Editing a nanobody against a Phenylobacterium GIY-YIG nuclease family protein

The target is a GIY-YIG nuclease family protein from Phenylobacterium: MQDFIELLGASGAAYRFRRRLTGTPHLPAAGNYVLVQETASGFKVLTVGASLDLSTLRPPSAARTGRRQSHLFTRLNIARAARTAEHEDLAANYQAARLVTDDA

The starting nanobody, numbered sequentially along its chain, is: QVQLQESGGGLVQPGGSLRLSCAASGSSISDKDAGWYRQAPGKQREPVAISLVGGTTTYAEPVKGRFTISRDNAQNKVYLQMNSLKPEDTAVYYCWLQDEKTGDLSWGQGTQVTVSS

The predicted pose of the binder on its target:
């Protein structure tokens, strides 16, 4: 799996995400995230999320036999307005994905 | 092995300015995310300002419009310009770098900023 992915929002803006490695600590900072699943042709975006603390996210477990591996990618974004705007832009482009936010 | 050393902290009156510097050695900053956290006594370390690879910057709400993060790749330094300082900004300020490829995270030793009349 690549260490980085770049996803386009509906606006055409590009957003760069870094793979969240198992066992590696993440900065306790707000940001955007995506959960993707490997496919034969690349990836499928399963979740588009925003979090007040990316360190609370857990990378997915290793896939069971016969199932495709999922990966968590994160993007630091501690300004609420920008984090919300990027979340909405990505959500509009990945309409089949689950949308998650903890904007308390 | 990246080593980080902060400088530029000190005692300043409310409304004053300071410029923090973070000197990196052992690796280039040009391909790393960089930023500043701060920790006040008895509180958790909190993010202040982040400069991503590619040039995007992001700031915590309490410092937005007052603080500016910048880099000097030639001197291998990260800066935090702190204007209009308030007593609430009193903390130890830590710089950090994160290797974009490996995720390895390095912290500095910290520099004390005290804003008091």
């Amino acid at each position: 799996m690549q260490d980085f992915i770049e996803l386009l929002g509906a606006s055409g803006a590009a957003y760069r995400f870094r793979r969240r490695l198992t066992g590696t600590p993440h900065l306790p900072a707000a940001g955007n995230y995506v959960l993707v699943q490997e496919t034969a042709s690349g990836f499928k975006v399963l979740t588009v999320g925003a979090s007040l603390d990316l360190s609370t996210l857990r990378p997915p477990s290793a896939a069971r036999t016969g199932r495709r591996q999922s990966h968590l990618f994160t993007r630091l974004n501690i300004a609420r307005a920008a984090r919300t705007a990027e979340h909405e832009d990505l959500a509009a482009n990945y309409q089949a994905a689950r949308l998650v936010t903890d904007d308390a | 092995q990246v080593q980080l050393q902060e400088s530029g902290g000190g005692l300043v009156q409310p409304g004053g300015s300071l410029r923090l510097s973070c000197a990196a050695s052992g690796s280039s900053i040009s391909d790393k995310d960089a930023g500043w956290y701060r920790q006040a006594p008895g509180k958790q370390r909190e993010p202040v300002a982040i400069s991503l690879v590619g040039g995007t910057t992001t700031y915590a709400e309490p410092v937005k419009g007052r603080f500016t993060i910048s880099r000097d790749n030639a001197q291998n330094k990260v800066y935090l310009q702190m204007n209009s300082l308030k007593p609430e900004d009193t903390a130890v300020y830590y710089c950090w770098l994160q290797d974009e490829k490996t995720g390895d995270l390095s912290w500095g030793q910290g520099t004390q900023v005290t804003v008091s009349s």

Every structure and every effect on binding described here comes from computer prediction rather than from an experiment.

For the binder carrying G to D at position 54, in CDR2, predicted association with the target is favored over the starting design. Glycine makes no steady contact, whereas aspartate forms a salt bridge with target R75. Pairing opposite charges at an unused position plausibly explains the gain, and this becomes the working design.

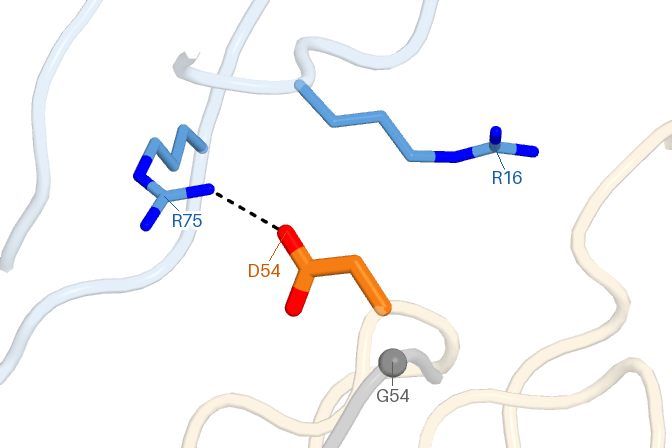
G to D at position 54 near target R16 and R75, with the old residue gray, the new one orange and the target's residues blue. Each close-up shows one of several predicted models, with close polar atoms joined by dashes; the discussion ignores those that don't recur across predictions.

Relative to the working design, T to D at position 58, also in CDR2, makes the predicted interaction weaker. Both residues hydrogen-bond to the backbone of target I78 and A79, but packing shifts from N77 and I78 to I78 and A79, and binder Y37 loses target L27. A charge may sit poorly against these nonpolar side chains, so T58 stays.

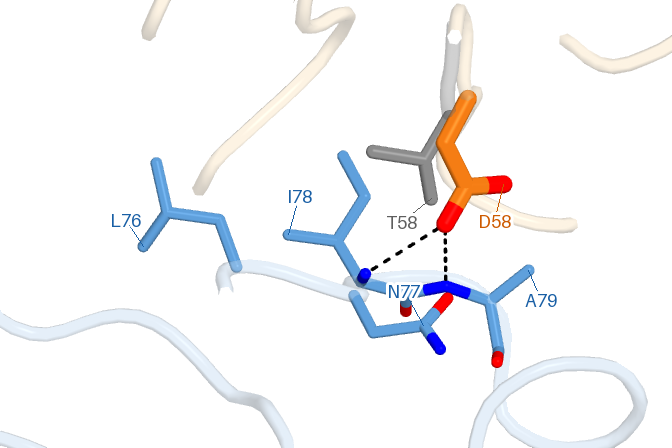
T to D at position 58 beside target L76, N77, I78 and A79.

Once I to V at position 50 is made in CDR2, the modelled interaction is undermined. Valine still packs against target L76 and I78, and binder L52 picks up target R75, but binder T58 loses its hold on I78 and A79. Isoleucine's extra carbon may help seat this stretch of the target, and it is kept.

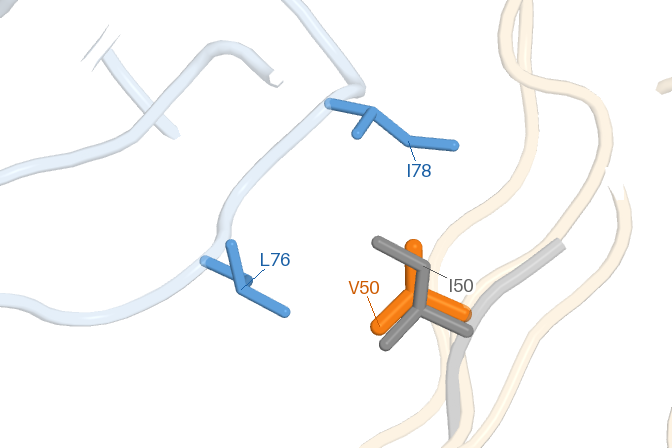
I to V at position 50 with target L76 and I78.

The model estimates that Q to W at position 98, in CDR3, boosts binding. Glutamine packs and hydrogen-bonds with target R18 alone. Tryptophan packs against R18, H26, L27 and L76, while its backbone hydrogen-bonds to R18. The broad ring probably fills space that glutamine leaves open, and W98 joins the working design.

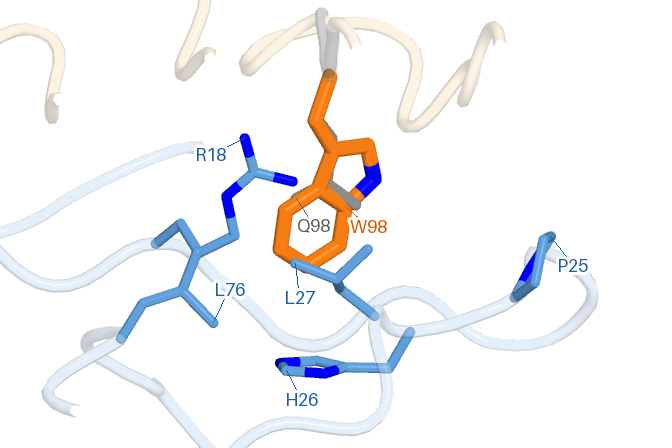
Q to W at position 98 among target R18, P25, H26, L27 and L76.

The next step evaluates E to Q at position 100, in CDR3. This binder is predicted to bind more weakly than the working design. Glutamine keeps the packing on target F4 and adds some on R18, but the salt bridge to R16 goes, as does binder W98's backbone bond to R18. The two side chains are similar in shape, so charge is the likely difference, and E100 stays.

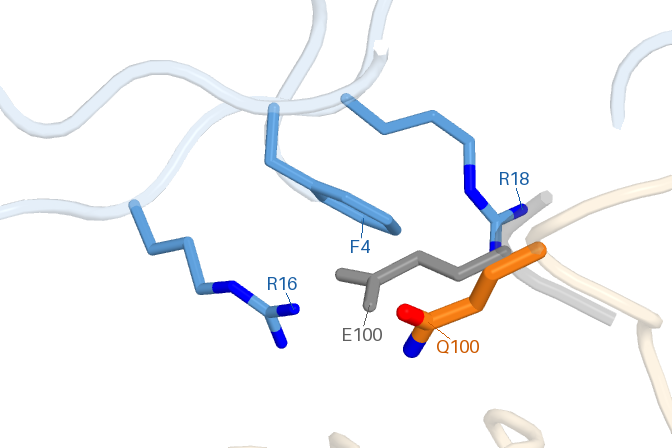
E to Q at position 100 with target F4, R16 and R18.

With Y to Q at position 59, in CDR2, predicted association is strongly disfavored relative to the working design. Either residue only grazes target I78 and A79, yet neighboring binder T58 loses both its hydrogen bonds to their backbone. The tyrosine may support the binder's local structure, and it is retained.

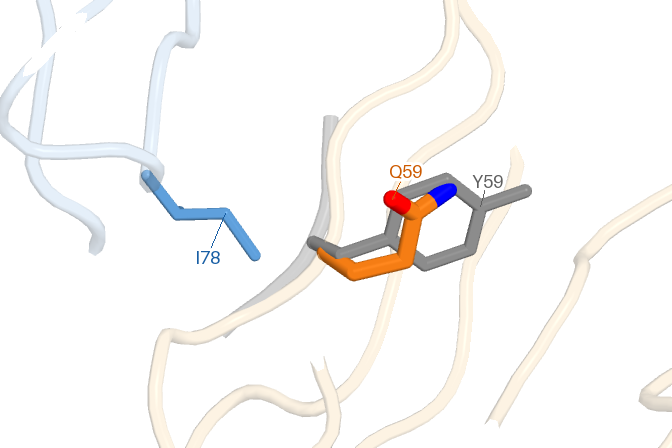
Y to Q at position 59 near target I78.

Compared with the working design, W to E at position 98 weakens the predicted interaction. Glutamate forms salt bridges with target R18 and R20, but gives up the packing on H26, L27 and L76 and the backbone bond to R18. Charge pairing apparently cannot replace the ring's broad coverage, so W98 remains.

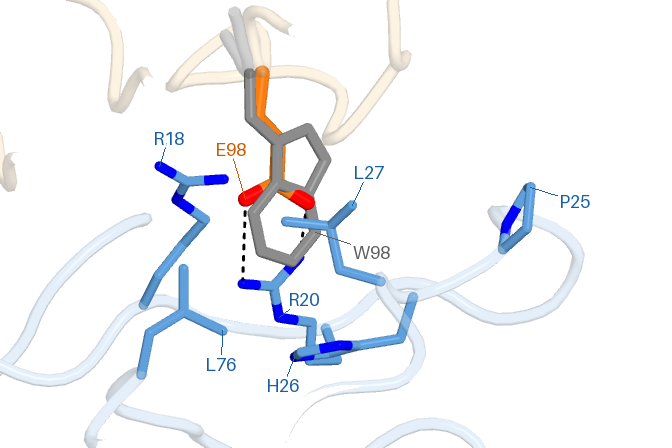
W to E at position 98 among target R18, R20, P25, H26, L27 and L76.

Once Y to D at position 59 is made, the computed interaction is undermined. Aspartate, like tyrosine, hardly meets the target, but binder T58 loses its bonds to target I78 and A79 along with its packing on I78. This again suggests an indirect role for Y59, which stays.

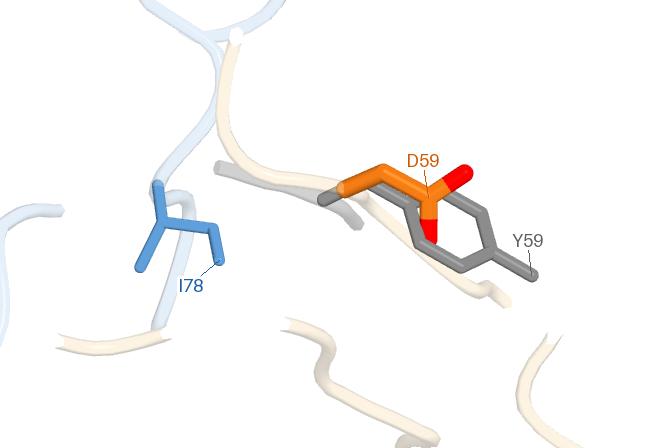
Y to D at position 59 near target I78.

The model estimates that G to M at position 103, in CDR3, greatly diminishes binding. Glycine lies at the fringe of target L21, T24 and P25. With methionine, the prediction settles on no reliable binding arrangement, so there are no contacts to explain the loss. The edit is dropped.

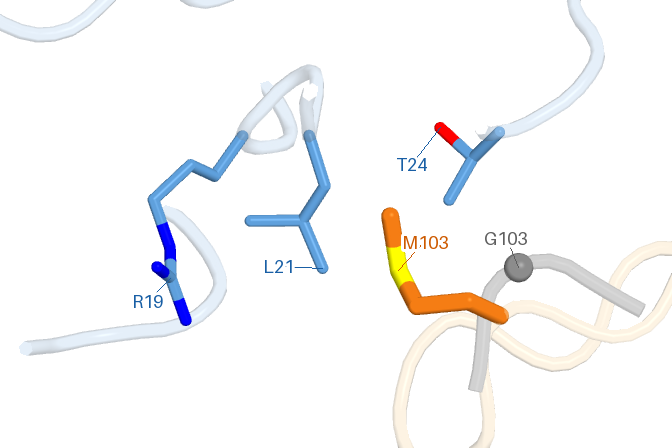
G to M at position 103 with target R19, L21 and T24.

The next step pairs Y to I at position 59 with T to N at position 102, in CDR3. This binder is expected to bind far more weakly than the working design. Position 59 remains peripheral, and asparagine loses threonine's faint contact with target L21 and T24. Binder E100 moves its salt bridge from target R16 to R18, and binder W98 loses its backbone bond to R18. The blame cannot be divided between the edits, and neither is kept.

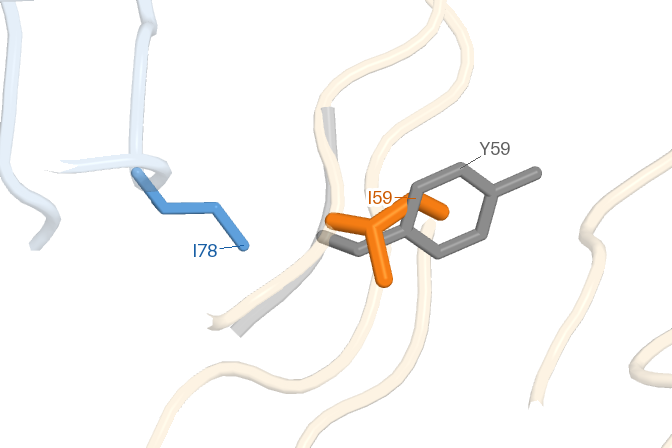
Y to I at position 59 near target I78.

For the binder carrying W to V at position 96 and G to Q at position 103, both in CDR3, predicted association is favored over the working design. Valine packs on target L27, as tryptophan does. Glutamine goes well beyond glycine's light touch, hydrogen-bonding to the backbone of target R19 and L21 and to T24, and packing on L21 and T24. Its amide offers hydrogen bonds that methionine's side chain cannot, which may suit this loop, though neither edit is tested alone.

Elsewhere, binder W98 gains a bond to the backbone of target P25, binder L105 packs on P25, and binder W107 on target P28. Lost are the links from binder D54 to target R75, from binder T58 to target A79, and from W98's backbone to target R18. Both edits enter the working design.

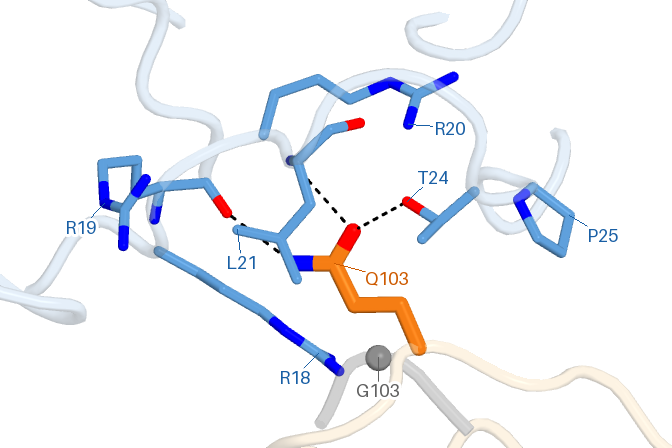
G to Q at position 103 with target R18, R19, R20, L21, T24 and P25.

Relative to this working design, L to G at position 52, in CDR2, makes the predicted interaction weaker. Leucine packs on target L76, while glycine makes no steady contact, and binder E100 also loses its packing on target R18. New contacts from binder D54 to target R16 and binder T58 to target N77 apparently do not compensate for the missing hydrophobic side chain. L52 stays.

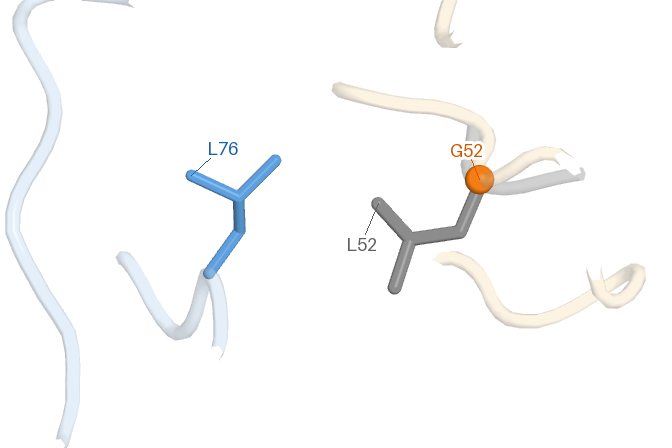
L to G at position 52 with target L76.

Once D to A at position 99 is made in CDR3, the modelled interaction is about the same as in the working design. Aspartate bonds to target R18 through its backbone, whereas alanine only brushes R18, and binder Q103 loses its bond to target L21. The acidic side chain seems to contribute little, but with no gain the edit is not adopted.

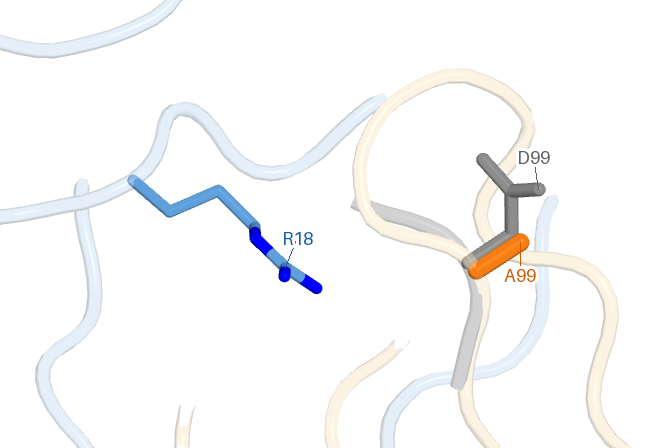
D to A at position 99 beside target R18.

The model estimates that L to F at position 52, together with T to V at position 102, sharply diminishes binding. Phenylalanine still packs on target L76, and valine is as peripheral as threonine. However, binder I50 loses target L76, binder T58 loses its bond to target I78, and binder Q103 stops packing on target T24. Both CDR2 and CDR3 appear to loosen, and the pair is discarded.

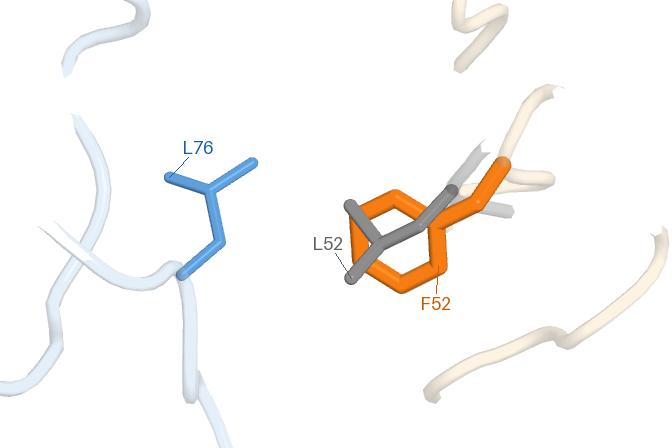
L to F at position 52, from the paired edit, with target L76.

The next step evaluates L to F at position 52 alone. This binder is predicted to bind more weakly than the working design. Packing on target L76 persists, so the contacts do not explain the drop, though leucine may simply fit better. The loss is smaller than for the pair, suggesting that V102 adds a cost there. L52 remains.

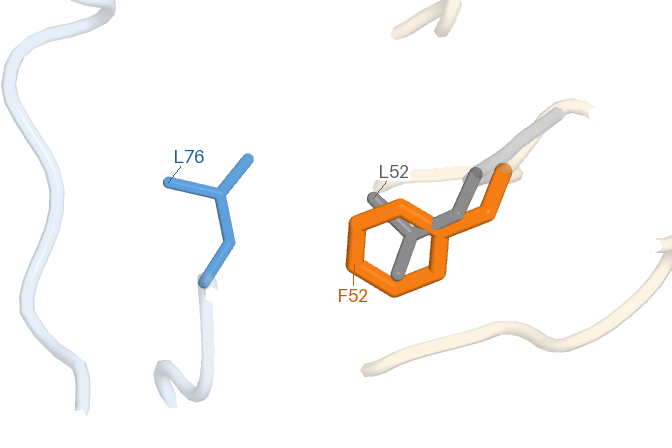
L to F at position 52 on its own, with target L76.

With V to I at position 96 and W to F at position 98, predicted association is strongly disfavored relative to the working design. Isoleucine only skims target L27, where valine packs. Phenylalanine keeps target R18 and L27 but loses H26, L76 and the bond to P25's backbone, consistent with a smaller ring that lacks an NH donor. Binder Y59 gains a backbone bond to target A79 and binder E100 a salt bridge to R18, apparently too little to compensate. Neither edit is isolated, and both are dropped.

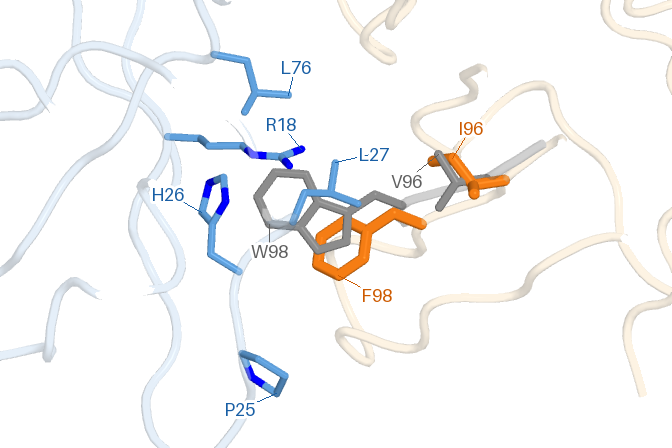
W to F at position 98 and V to I at position 96, with target R18, P25, H26, L27 and L76.

Relative to the working design, T to S at position 102 makes the predicted interaction neither stronger nor weaker. Threonine grazes target L21 and T24, serine only T24, and binder E100 loses its packing on target R18. Threonine's methyl group seems dispensable at this edge, and the working design is unchanged.

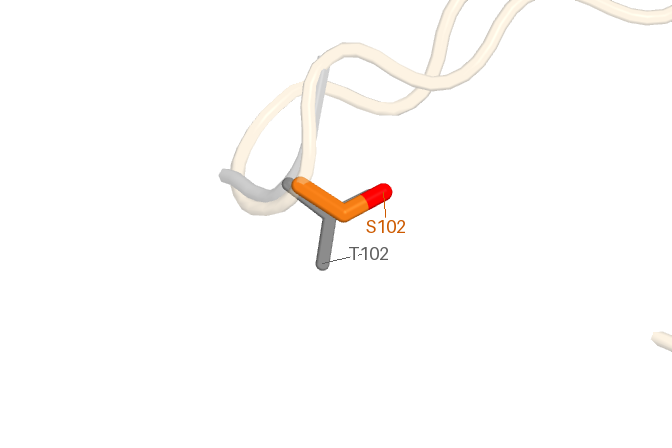
T to S at position 102, with no target residue close enough to be drawn.

The best design carries D54, V96, W98 and Q103, and is predicted to bind far better than the starting nanobody: QVQLQESGGGLVQPGGSLRLSCAASGSSISDKDAGWYRQAPGKQREPVAISLVDGTTTYAEPVKGRFTISRDNAQNKVYLQMNSLKPEDTAVYYCVLWDEKTQDLSWGQGTQVTVSS

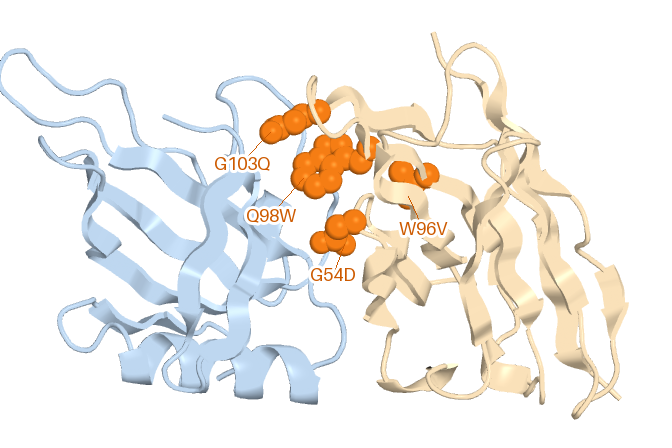
The final complex, with the target pale blue, the binder pale orange and the side chains that differ from the start as orange spheres.

Against this target, the predictions favor well-fitted hydrophobic side chains around target L27, P28, L76 and I78. Binder W98 spans L27 and L76 while also reaching R18, P25 and H26. Binder I50 and L52 cover L76, with I50 and framework P47 on I78, while Y37, V96, L105 and W107 surround L27 and P28.

They also favor polar groups that meet the target's backbone: binder T58 at I78, Q103 at R19 and L21, Y37 at P28, and E61 at R80 and A81. Acidic residues suit the target's arginines, with binder E100 pairing with R16 and binder D33 with R18. D54 helps when introduced, although its salt bridge is absent from the final model.

The predictions argue against shrinking binder position 50, placing glycine or phenylalanine at 52, putting an acid at 58 or 98, neutralizing 100, or using methionine at 103. Y59 is best left in place despite its slight contact, while alanine at 99 and serine at 102 are tolerated without predicted benefit.